# Helices against an aromatic patch: a minibinder for a DUF1878 protein

A phenylalanine projecting from a helix was the landmark of this site, which lay on a DUF1878 family protein from Sporosarcina. The binder was a 70-residue helical miniprotein.

Target sequence: MNSNELFKMINQCVDELDFITARKYMEDNIELVKTHKHRLQRNAQDLFEFVLNSDGRRLTQSEIKVLHAINDYAVHFNIRSFKLMVKEHAGLVSREDTLTYLNQDARALLESMHIVSPIEE

Starting binder: MDKEEIEKVLDEIERRAEENGINVPLVRSFVKLVRFFLEQGASSEELSKLIDFMSQYLPDDDVEKLRSLL

Predicted starting complex, target first:
């Protein structure tokens, strides 16, 4: 698929509300689309901004629920549940690419527990 | 479809993200995109497709609340 066909296809997908296919074209050609963003129609540019701000990484539904539960426990000072959830999902919580999904309260608690840096758990 | 209530929910989602510092650029992009479709006169079906696409990036409670207003 040449570049003219790519941008036409992305714009068409957005017009047809096929956002999953539009995202696939964007992610498969992310550098080309970044360089020529002006070739997208306005709503496709807004979708591309959303795709970029999701870091191009897709968390599973389960992973998103875990991160949001951790945030809720932190905000509500439910320290017991926070510690249990973090321990059960230590691999997820320690990933650098998921730290942006944690709120200030959750990050502060993780730092106080020495989990955000290299940790024994 | 209750556009005024949808706008209120979008404001709440954005405000909560800004207060908590969680995924602010992502949430702002989400709110901006939904508002754009509302301003274009998108139908309940069209907004439902957008929300279905975005559901994996947002808390289930926020998604369900928006769906209930379509």
């Amino acid at each position: 698929m040449n570049s003219n066909e790519l941008f036409k296809m992305i714009n068409q997908c957005v017009d047809e509300l096929d956002f999953i296919t539009a995202r696939k074209y964007m992610e498969d050609n992310i550098e080309l689309v970044k360089t020529h963003k002006h070739r997208l129609q306005r709503n496709a540019q807004d979708l591309f901004e959303f795709v970029l701000n999701s870091d191009g990484r897709r968390l599973t539904q389960s992973e998103i629920k875990v991160l949001h539960a951790i945030n809720d426990y932190a905000v509500h000072f439910n320290i017991r549940s926070f510690k249990l959830m973090v321990k059960e999902h230590a691999g997820l919580v320690s990933r650098e690419d998921t730290l942006t999904y944690l709120n200030q309260d959750a990050r502060a608690l993780l730092e106080s527990m020495h989990i955000v840096s290299p940790i024994e758990e | 479809m209750d556009k005024e209530e949808i706008e209120k929910v979008l404001d709440e989602i954005e405000r909560r993200a800004e207060e908590n510092g969680i995924n602010v650029p992502l949430v702002r992009s989400f709110v901006k995109l939904v508002r754009f479709f509302l301003e274009q006169g998108a139908s309940s079906e069209e907004l439902s497709k957008l929300i279905d696409f975005m559901s994996q990036y947002l808390p289930d409670d926020d998604v369900e609340k928006l769906r209930s207003l379509l």

That landmark was target Phe50. All structures and effects described here came from computation, and none from experiment. The starting binder had no reliable placement on the target, and each variant was made from, and compared with, the best design so far.

## The binder's helices and adjoining loops

As a result of I22V+N23D, predicted affinity held about level. Shortening one binder loop residue and making its neighbor acidic left the placement uncertain, and the starting design was kept.

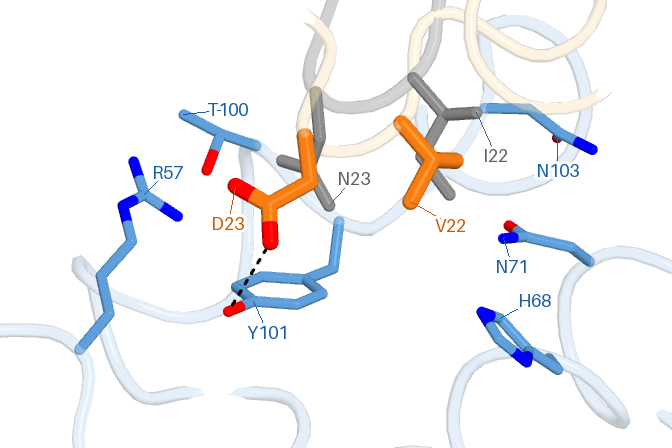
I22V+N23D, with old side chains in gray, new ones in orange, and target residues including His68, Thr100 and Tyr101 in blue. The close-ups each come from a single predicted structure, whose polar contacts are dashed; the text goes by what most predictions agree on, which may be fewer bonds.

For predicted binding, S29W+L33I was harmful. It put a bulky indole and a beta-branched side chain on binder helix 2, but there were no dependable contacts to explain the loss.

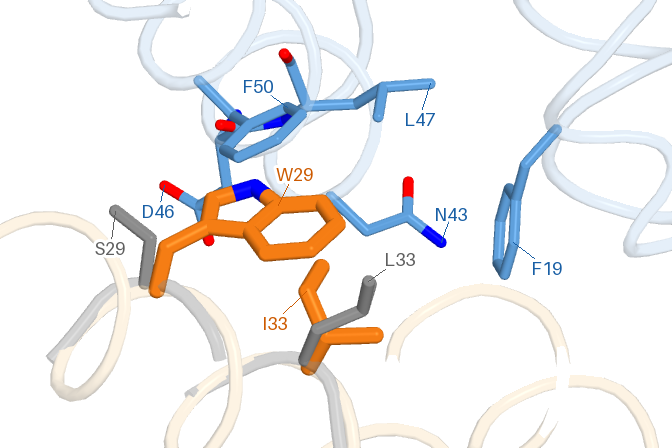
S29W+L33I near target Phe19, Leu47 and Phe50, with the old binder laid onto the new pose.

N23W+L58A made the binder bind worse in the model. One loop gained a large ring while another lost most of a hydrophobic side chain, and the binding geometry stayed unresolved.

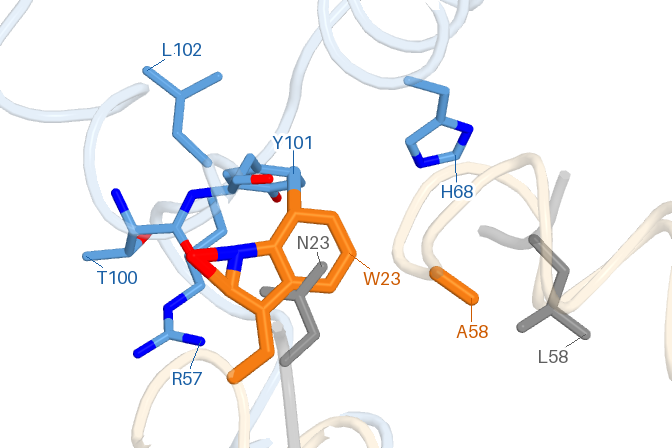
N23W+L58A with target Arg57, His68 and Tyr101.

The S29N+Y57I variant was predicted to lose affinity. An amide replaced a small hydroxyl side chain on helix 2, and helix 3 gave up a phenol ring. Without a trustworthy complex, the cause remained open.

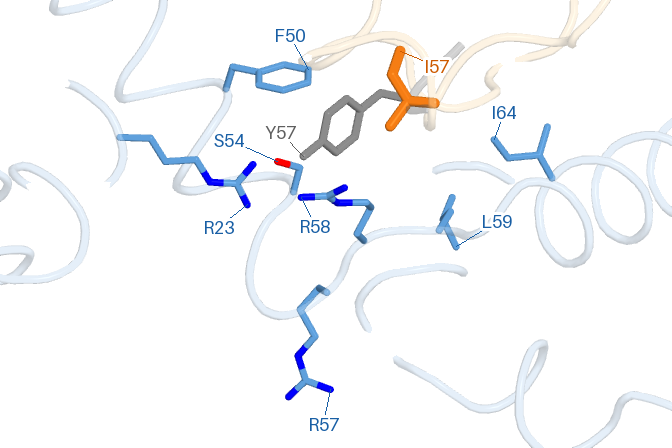
Y57I with target Arg23, Phe50, Ser54 and Arg58.

As a result of M54Q+Q56T, computed affinity decreased. Helix 3 traded a hydrophobic residue for a polar one and acquired threonine, a weak helix former. Either might have unsettled the helix, though no contacts supported that guess. The starting design remained in place.

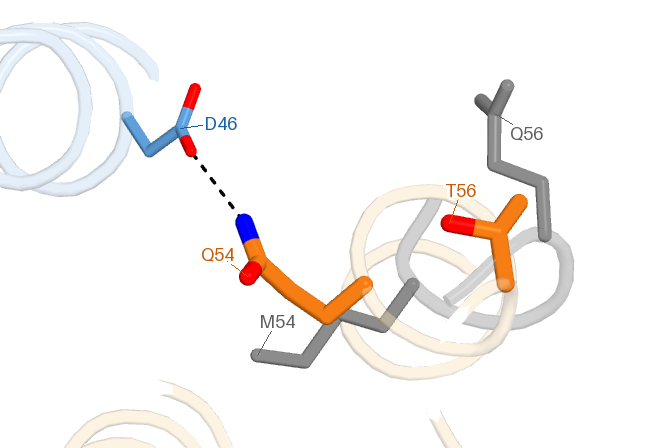
M54Q+Q56T with target Asp46, the old binder superimposed on the new pose.

L26M+L58F was beneficial for predicted binding and became the best design so far. The binder now had a well-defined placement, in which its Met26, on helix 2, lay against target Phe50 and Ser54, while its loop residue Phe58 only grazed target Tyr101. Flexible methionine often fits well against aromatic rings, which may have helped, but neither change was tested alone.

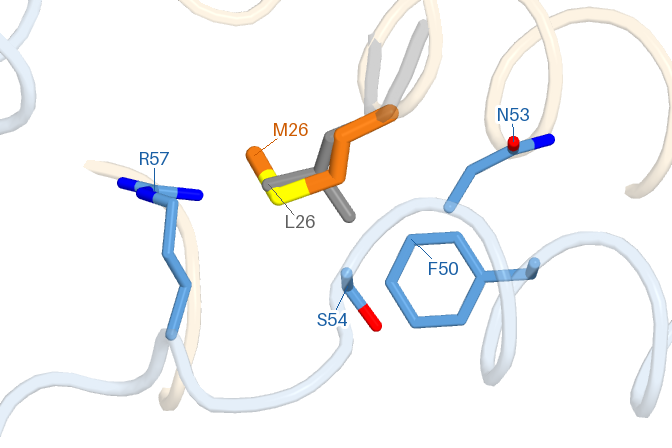
L26M beside target Phe50, Asn53 and Ser54, with the old binder laid onto the new pose.

## Around target Arg23, and out to binder helix 1

F53Y+Y57L made modelled binding far worse. Binder Phe53 had nestled among target Phe19, Ile20, Arg23, Leu47 and Phe50. Binder Tyr57 had hydrogen-bonded to target Arg23 and rested on Phe50, Ser54 and Arg58. Adding a hydroxyl in the largely nonpolar cluster, or removing the hydrogen-bonding ring beside it, could explain why the variant no longer docked reliably.

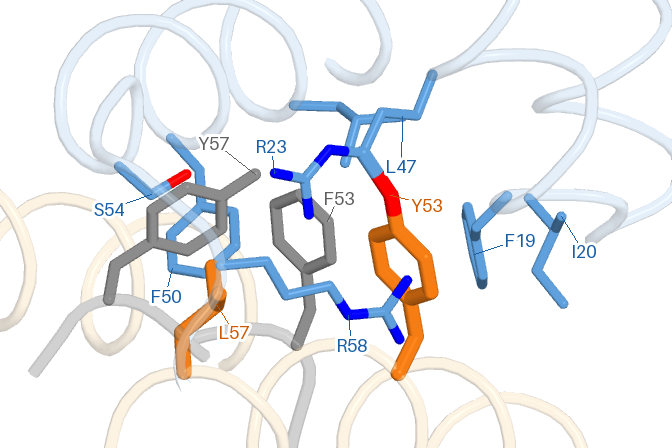
F53Y+Y57L among target Phe19, Arg23, Leu47 and Phe50.

The Q56E+F58L variant lost predicted affinity, and its placement became uncertain. Binder Gln56 had made a hydrogen bond to target Arg23 and a backbone hydrogen bond with target Leu59. Glutamate should suit a nearby arginine, and binder Phe58 had hardly reached the target, so the contacts offered little explanation.

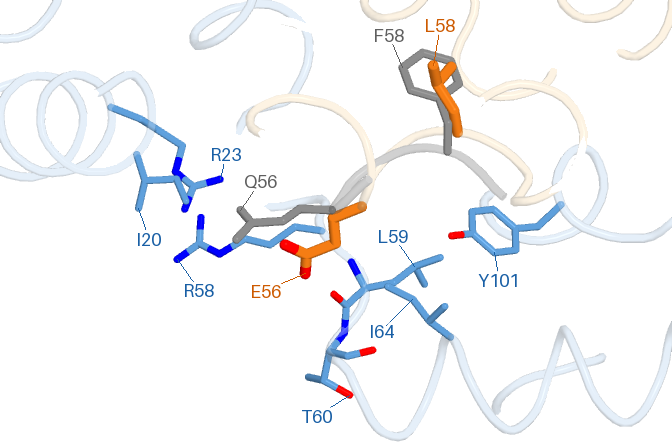
Q56E+F58L laid onto the earlier design's pose, with target Arg23, Leu59 and Tyr101.

With E5G, expected affinity was essentially unchanged. Neither glutamate nor glycine at this helix 1 position made lasting contact with the target. Elsewhere, binder Asn23 gained a contact with target Thr100, and binder Phe53 lost one with target Ile20. The change was not kept.

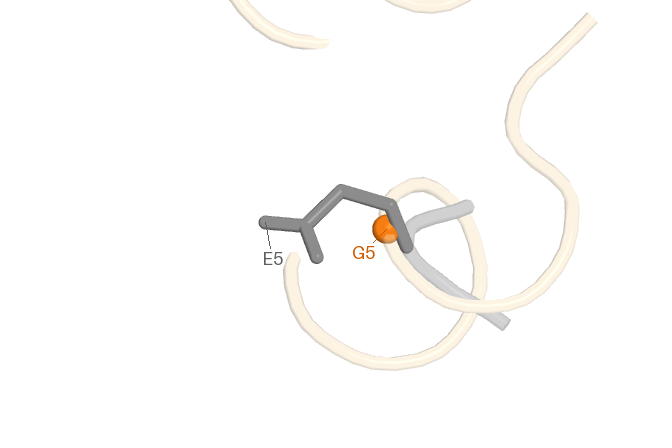
E5G, with no target residue near enough to be drawn.

For binding to the target, F37Y+Q56E was predicted to be beneficial, and both changes were carried forward. Binder Phe37 had touched only target Phe19, whereas tyrosine kept that contact, reached target Leu17 and hydrogen-bonded to target Asn43. Binder Glu56 replaced the glutamine's hydrogen bonds with salt bridges to target Arg23 and Arg58. The backbone of binder Pro25 also gained a hydrogen bond to target Asn53, while binder Leu33 lost touch with target Asp46.

Both new side chains had found complementary partners, so the credit could not be divided. Q56E had also appeared in a losing pair, which suggested that F58L had been the liability there, or that the glutamate's value depended on context.

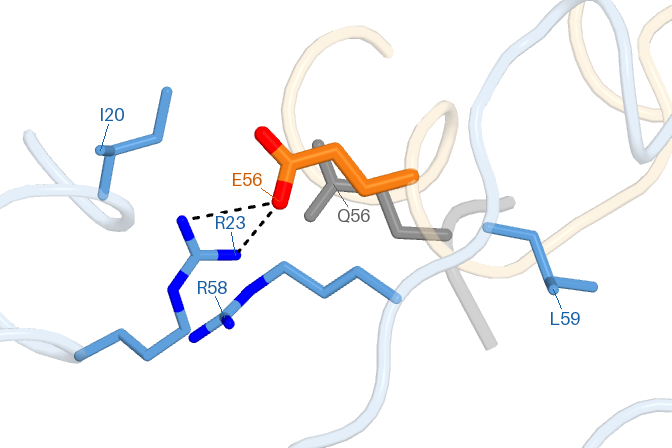
Q56E with target Ile20, Arg23, Arg58 and Leu59.

## Along the target helix from Arg42 to Phe50

L33S+F58V made the binder bind far worse in the prediction, leaving it without a settled position. Binder Leu33 had leaned on target Leu47, and binder Phe58 had by then come to lie against target Phe50. Both replacements were smaller and serine was polar, so lost hydrophobic packing was a plausible cause.

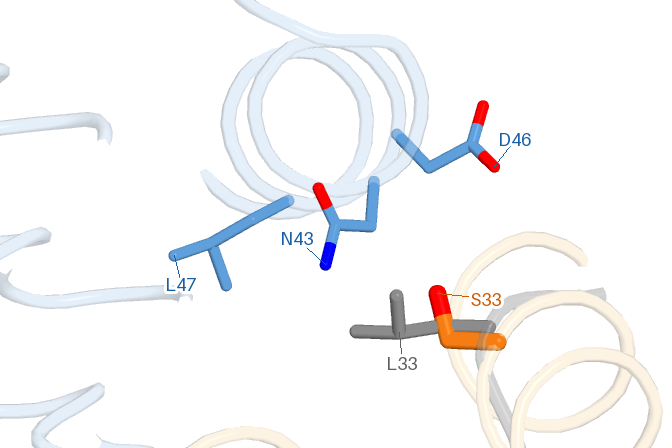
L33S laid onto the earlier design's pose, beside target Asn43, Asp46 and Leu47.

The F36L variant gained a great deal of predicted affinity and became the best design so far. Binder Phe36 had contacted only target Asn43, but leucine fitted against Arg42, Asn43 and Asp46. Its neighbors engaged more fully too: binder Leu33 recovered target Asp46, binder Tyr37 added packing against target Asn43, and binder Gln40 hydrogen-bonded to that same asparagine.

Here a single change earned the credit. The rigid ring had probably kept helix 2 from seating well, which would explain how a smaller side chain made broader contact.

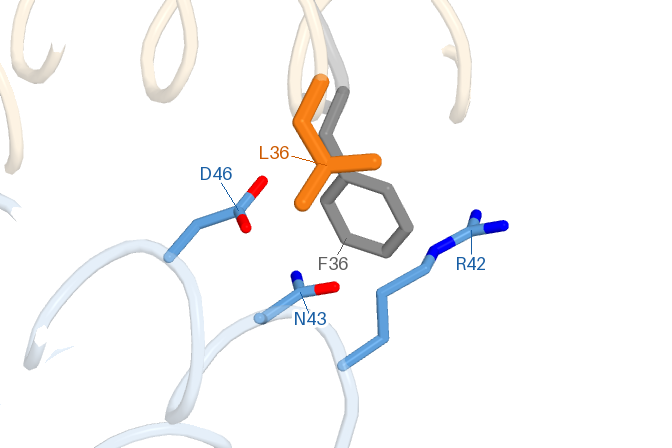
F36L against target Arg42, Asn43 and Asp46.

As a result of L50H+F53L, computed affinity fell sharply, and no dependable complex remained. Binder Leu50 had covered target Phe19, while binder Phe53 had spanned the cluster from target Phe19 to Phe50. A polar imidazole and a smaller aliphatic side chain presumably matched this greasy surface poorly, although their separate costs were unknown.

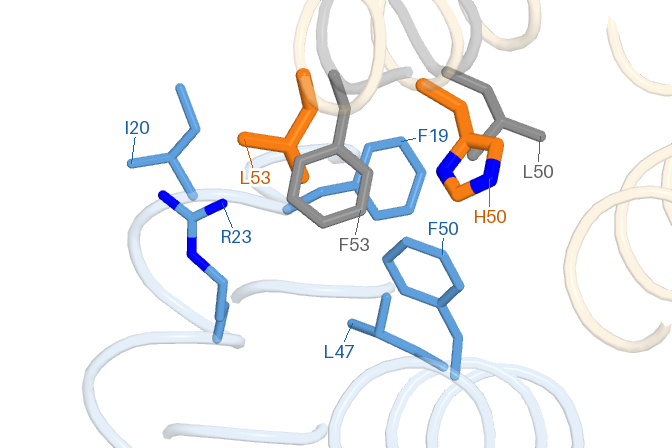
L50H+F53L overlaid on the earlier design's pose, with target Phe19, Ile20, Leu47 and Phe50.

L36D+Q40Y was very harmful to predicted binding. In place of the leucine's packing, binder Asp36 brought a negative charge close to target Asp46. Binder Tyr40 merely brushed target Arg42, where glutamine had hydrogen-bonded to target Asn43. Charge repulsion and the missing bond were both likely contributors.

The disturbance spread along the helix. Binder Pro25 lost its hydrogen bond to target Asn53, binder Lys32 its salt bridge to target Glu49, and binder Tyr37 its contact with target Leu17. New contacts from binder Asn23 and Asp60, to target Tyr101 and Gln61 respectively, did not compensate.

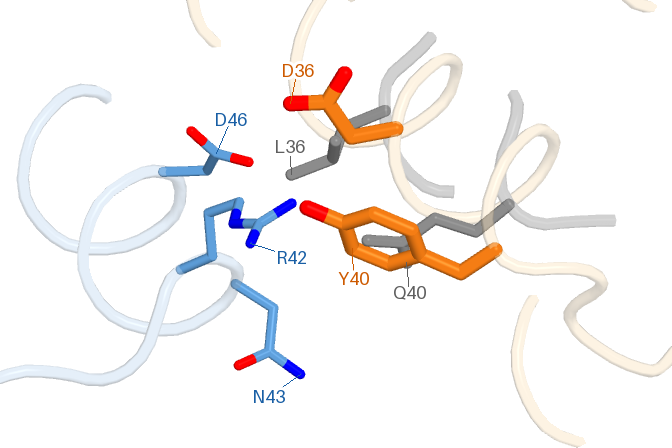
L36D+Q40Y with target Arg42, Asn43 and Asp46.

## The rim around target Phe19 and Phe50

I22T+E56Q made modelled binding much weaker and the placement unreliable. Binder Glu56 had been paired with target Arg23, a salt bridge that neutral glutamine could not form. Binder Ile22 had no persistent target contact, but it might have supported its own loop, so the loss could not be assigned to charge alone.

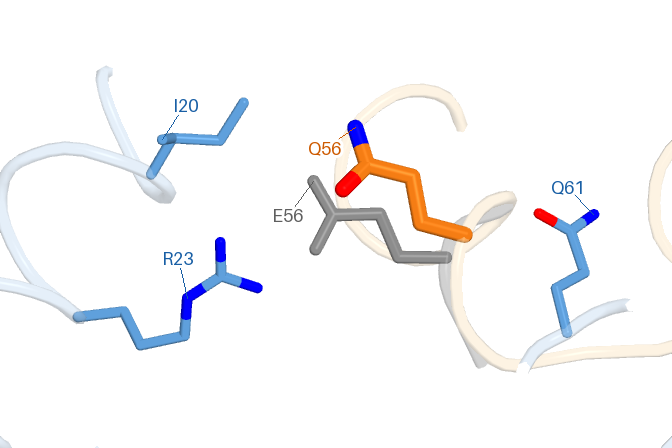
E56Q laid onto the earlier design's pose, near target Ile20, Arg23 and Gln61.

The R16T+Y37H variant suffered a large loss of predicted affinity. Binder Tyr37 had touched target Leu17, Phe19 and Asn43, hydrogen-bonding to the last, whereas histidine held no stable contact. Its shorter ring probably failed to bridge those residues. Binder position 16 made no lasting target contact before or after, though threonine could have affected helix 1.

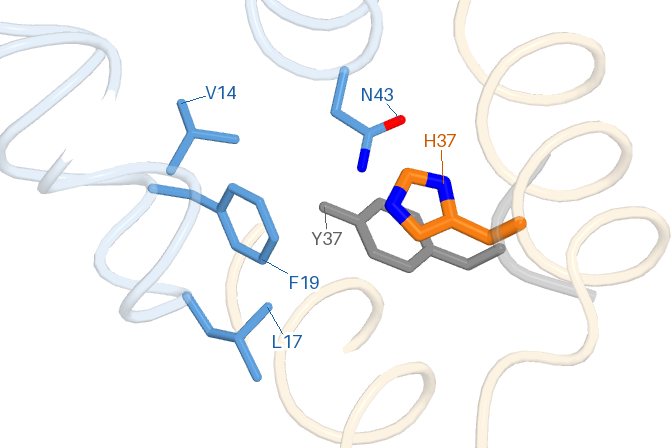
Y37H with target Val14, Leu17, Phe19 and Asn43.

As a result of F30R+K49N, expected affinity dropped steeply, and the binder could not be placed with confidence. Binder Phe30 had lain against target Phe50, and binder Lys49 against target Leu17. Placing a charge in an aromatic contact may have been costly, as may losing the long hydrocarbon stem of lysine.

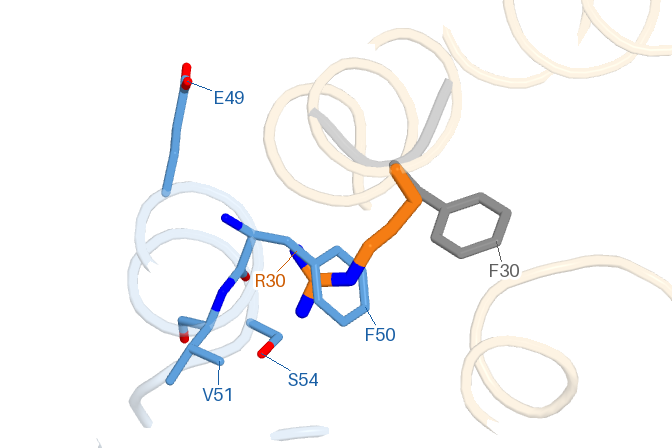
F30R overlaid on the earlier design's pose, beside target Glu49, Phe50 and Ser54.

For computed binding, N20E+M26A was severely harmful, again leaving the docking in doubt. Binder Met26 had reached across target Phe50, Asn53 and Ser54, a surface that alanine's methyl group could hardly cover. That seemed the likelier cause, since binder Asn20 had no regular target partner, but the added charge could not be excluded.

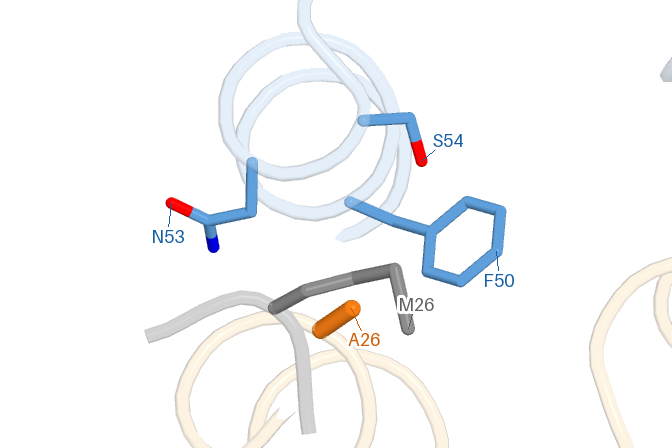
M26A with target Phe50, Asn53 and Ser54.

Y37T alone made the binder bind far worse in the model, with no reliable placement. Short, beta-branched threonine kept a hydroxyl but presumably could neither carry it to target Asn43 nor cover target Leu17 and Phe19. Together with the histidine variant, this suggested that binder position 37 needed the reach and surface of a large ring.

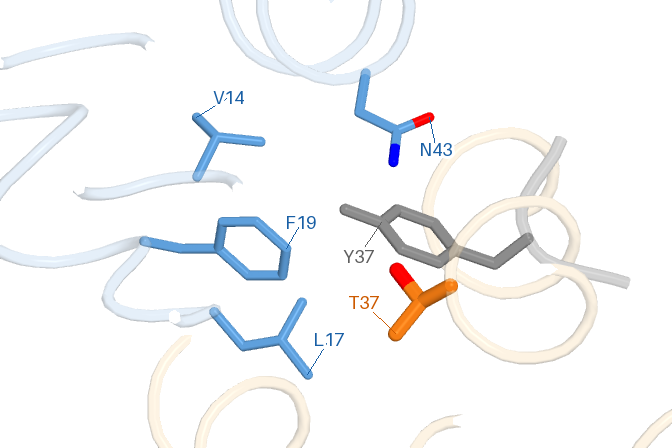
Y37T with target Val14, Leu17, Phe19 and Asn43.

## The whole interface

The best design overall carried L26M+F36L+F37Y+Q56E+L58F. Its interface was confidently modelled, and its predicted binding was far better than that of the start.

Final binder: MDKEEIEKVLDEIERRAEENGINVPMVRSFVKLVRLYLEQGASSEELSKLIDFMSEYFPDDDVEKLRSLL

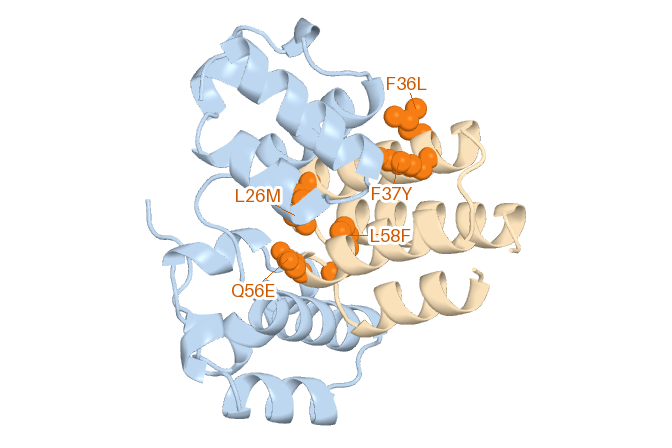
The whole final complex, with the target in pale blue, the binder in pale orange and side chains differing from the start as orange spheres.

The predictions favored a hydrophobic face across binder helices 2 and 3. On the binder, Met26, Phe30 and Tyr57 surrounded target Phe50, Leu33 met target Leu47, Leu50 covered target Phe19, and Phe53 linked all three target residues. Single changes gave the clearest evidence, favoring leucine over phenylalanine at binder position 36 and tyrosine over threonine at 37. The other preferences rested on paired changes, and binder Phe58 had no clear role in the final interface.

Around that core, the predictions favored complementary polar groups: binder Glu56 and Tyr57 at target Arg23, binder Lys32 at target Glu49, binder Tyr37 and Gln40 at target Asn43, and binder Ser29 and the Pro25 backbone at target Asn53. They generally disfavored variants that made the hydrophobic face polar, cut back the side chains reaching the target's phenylalanines, or placed an acid beside target Asp46.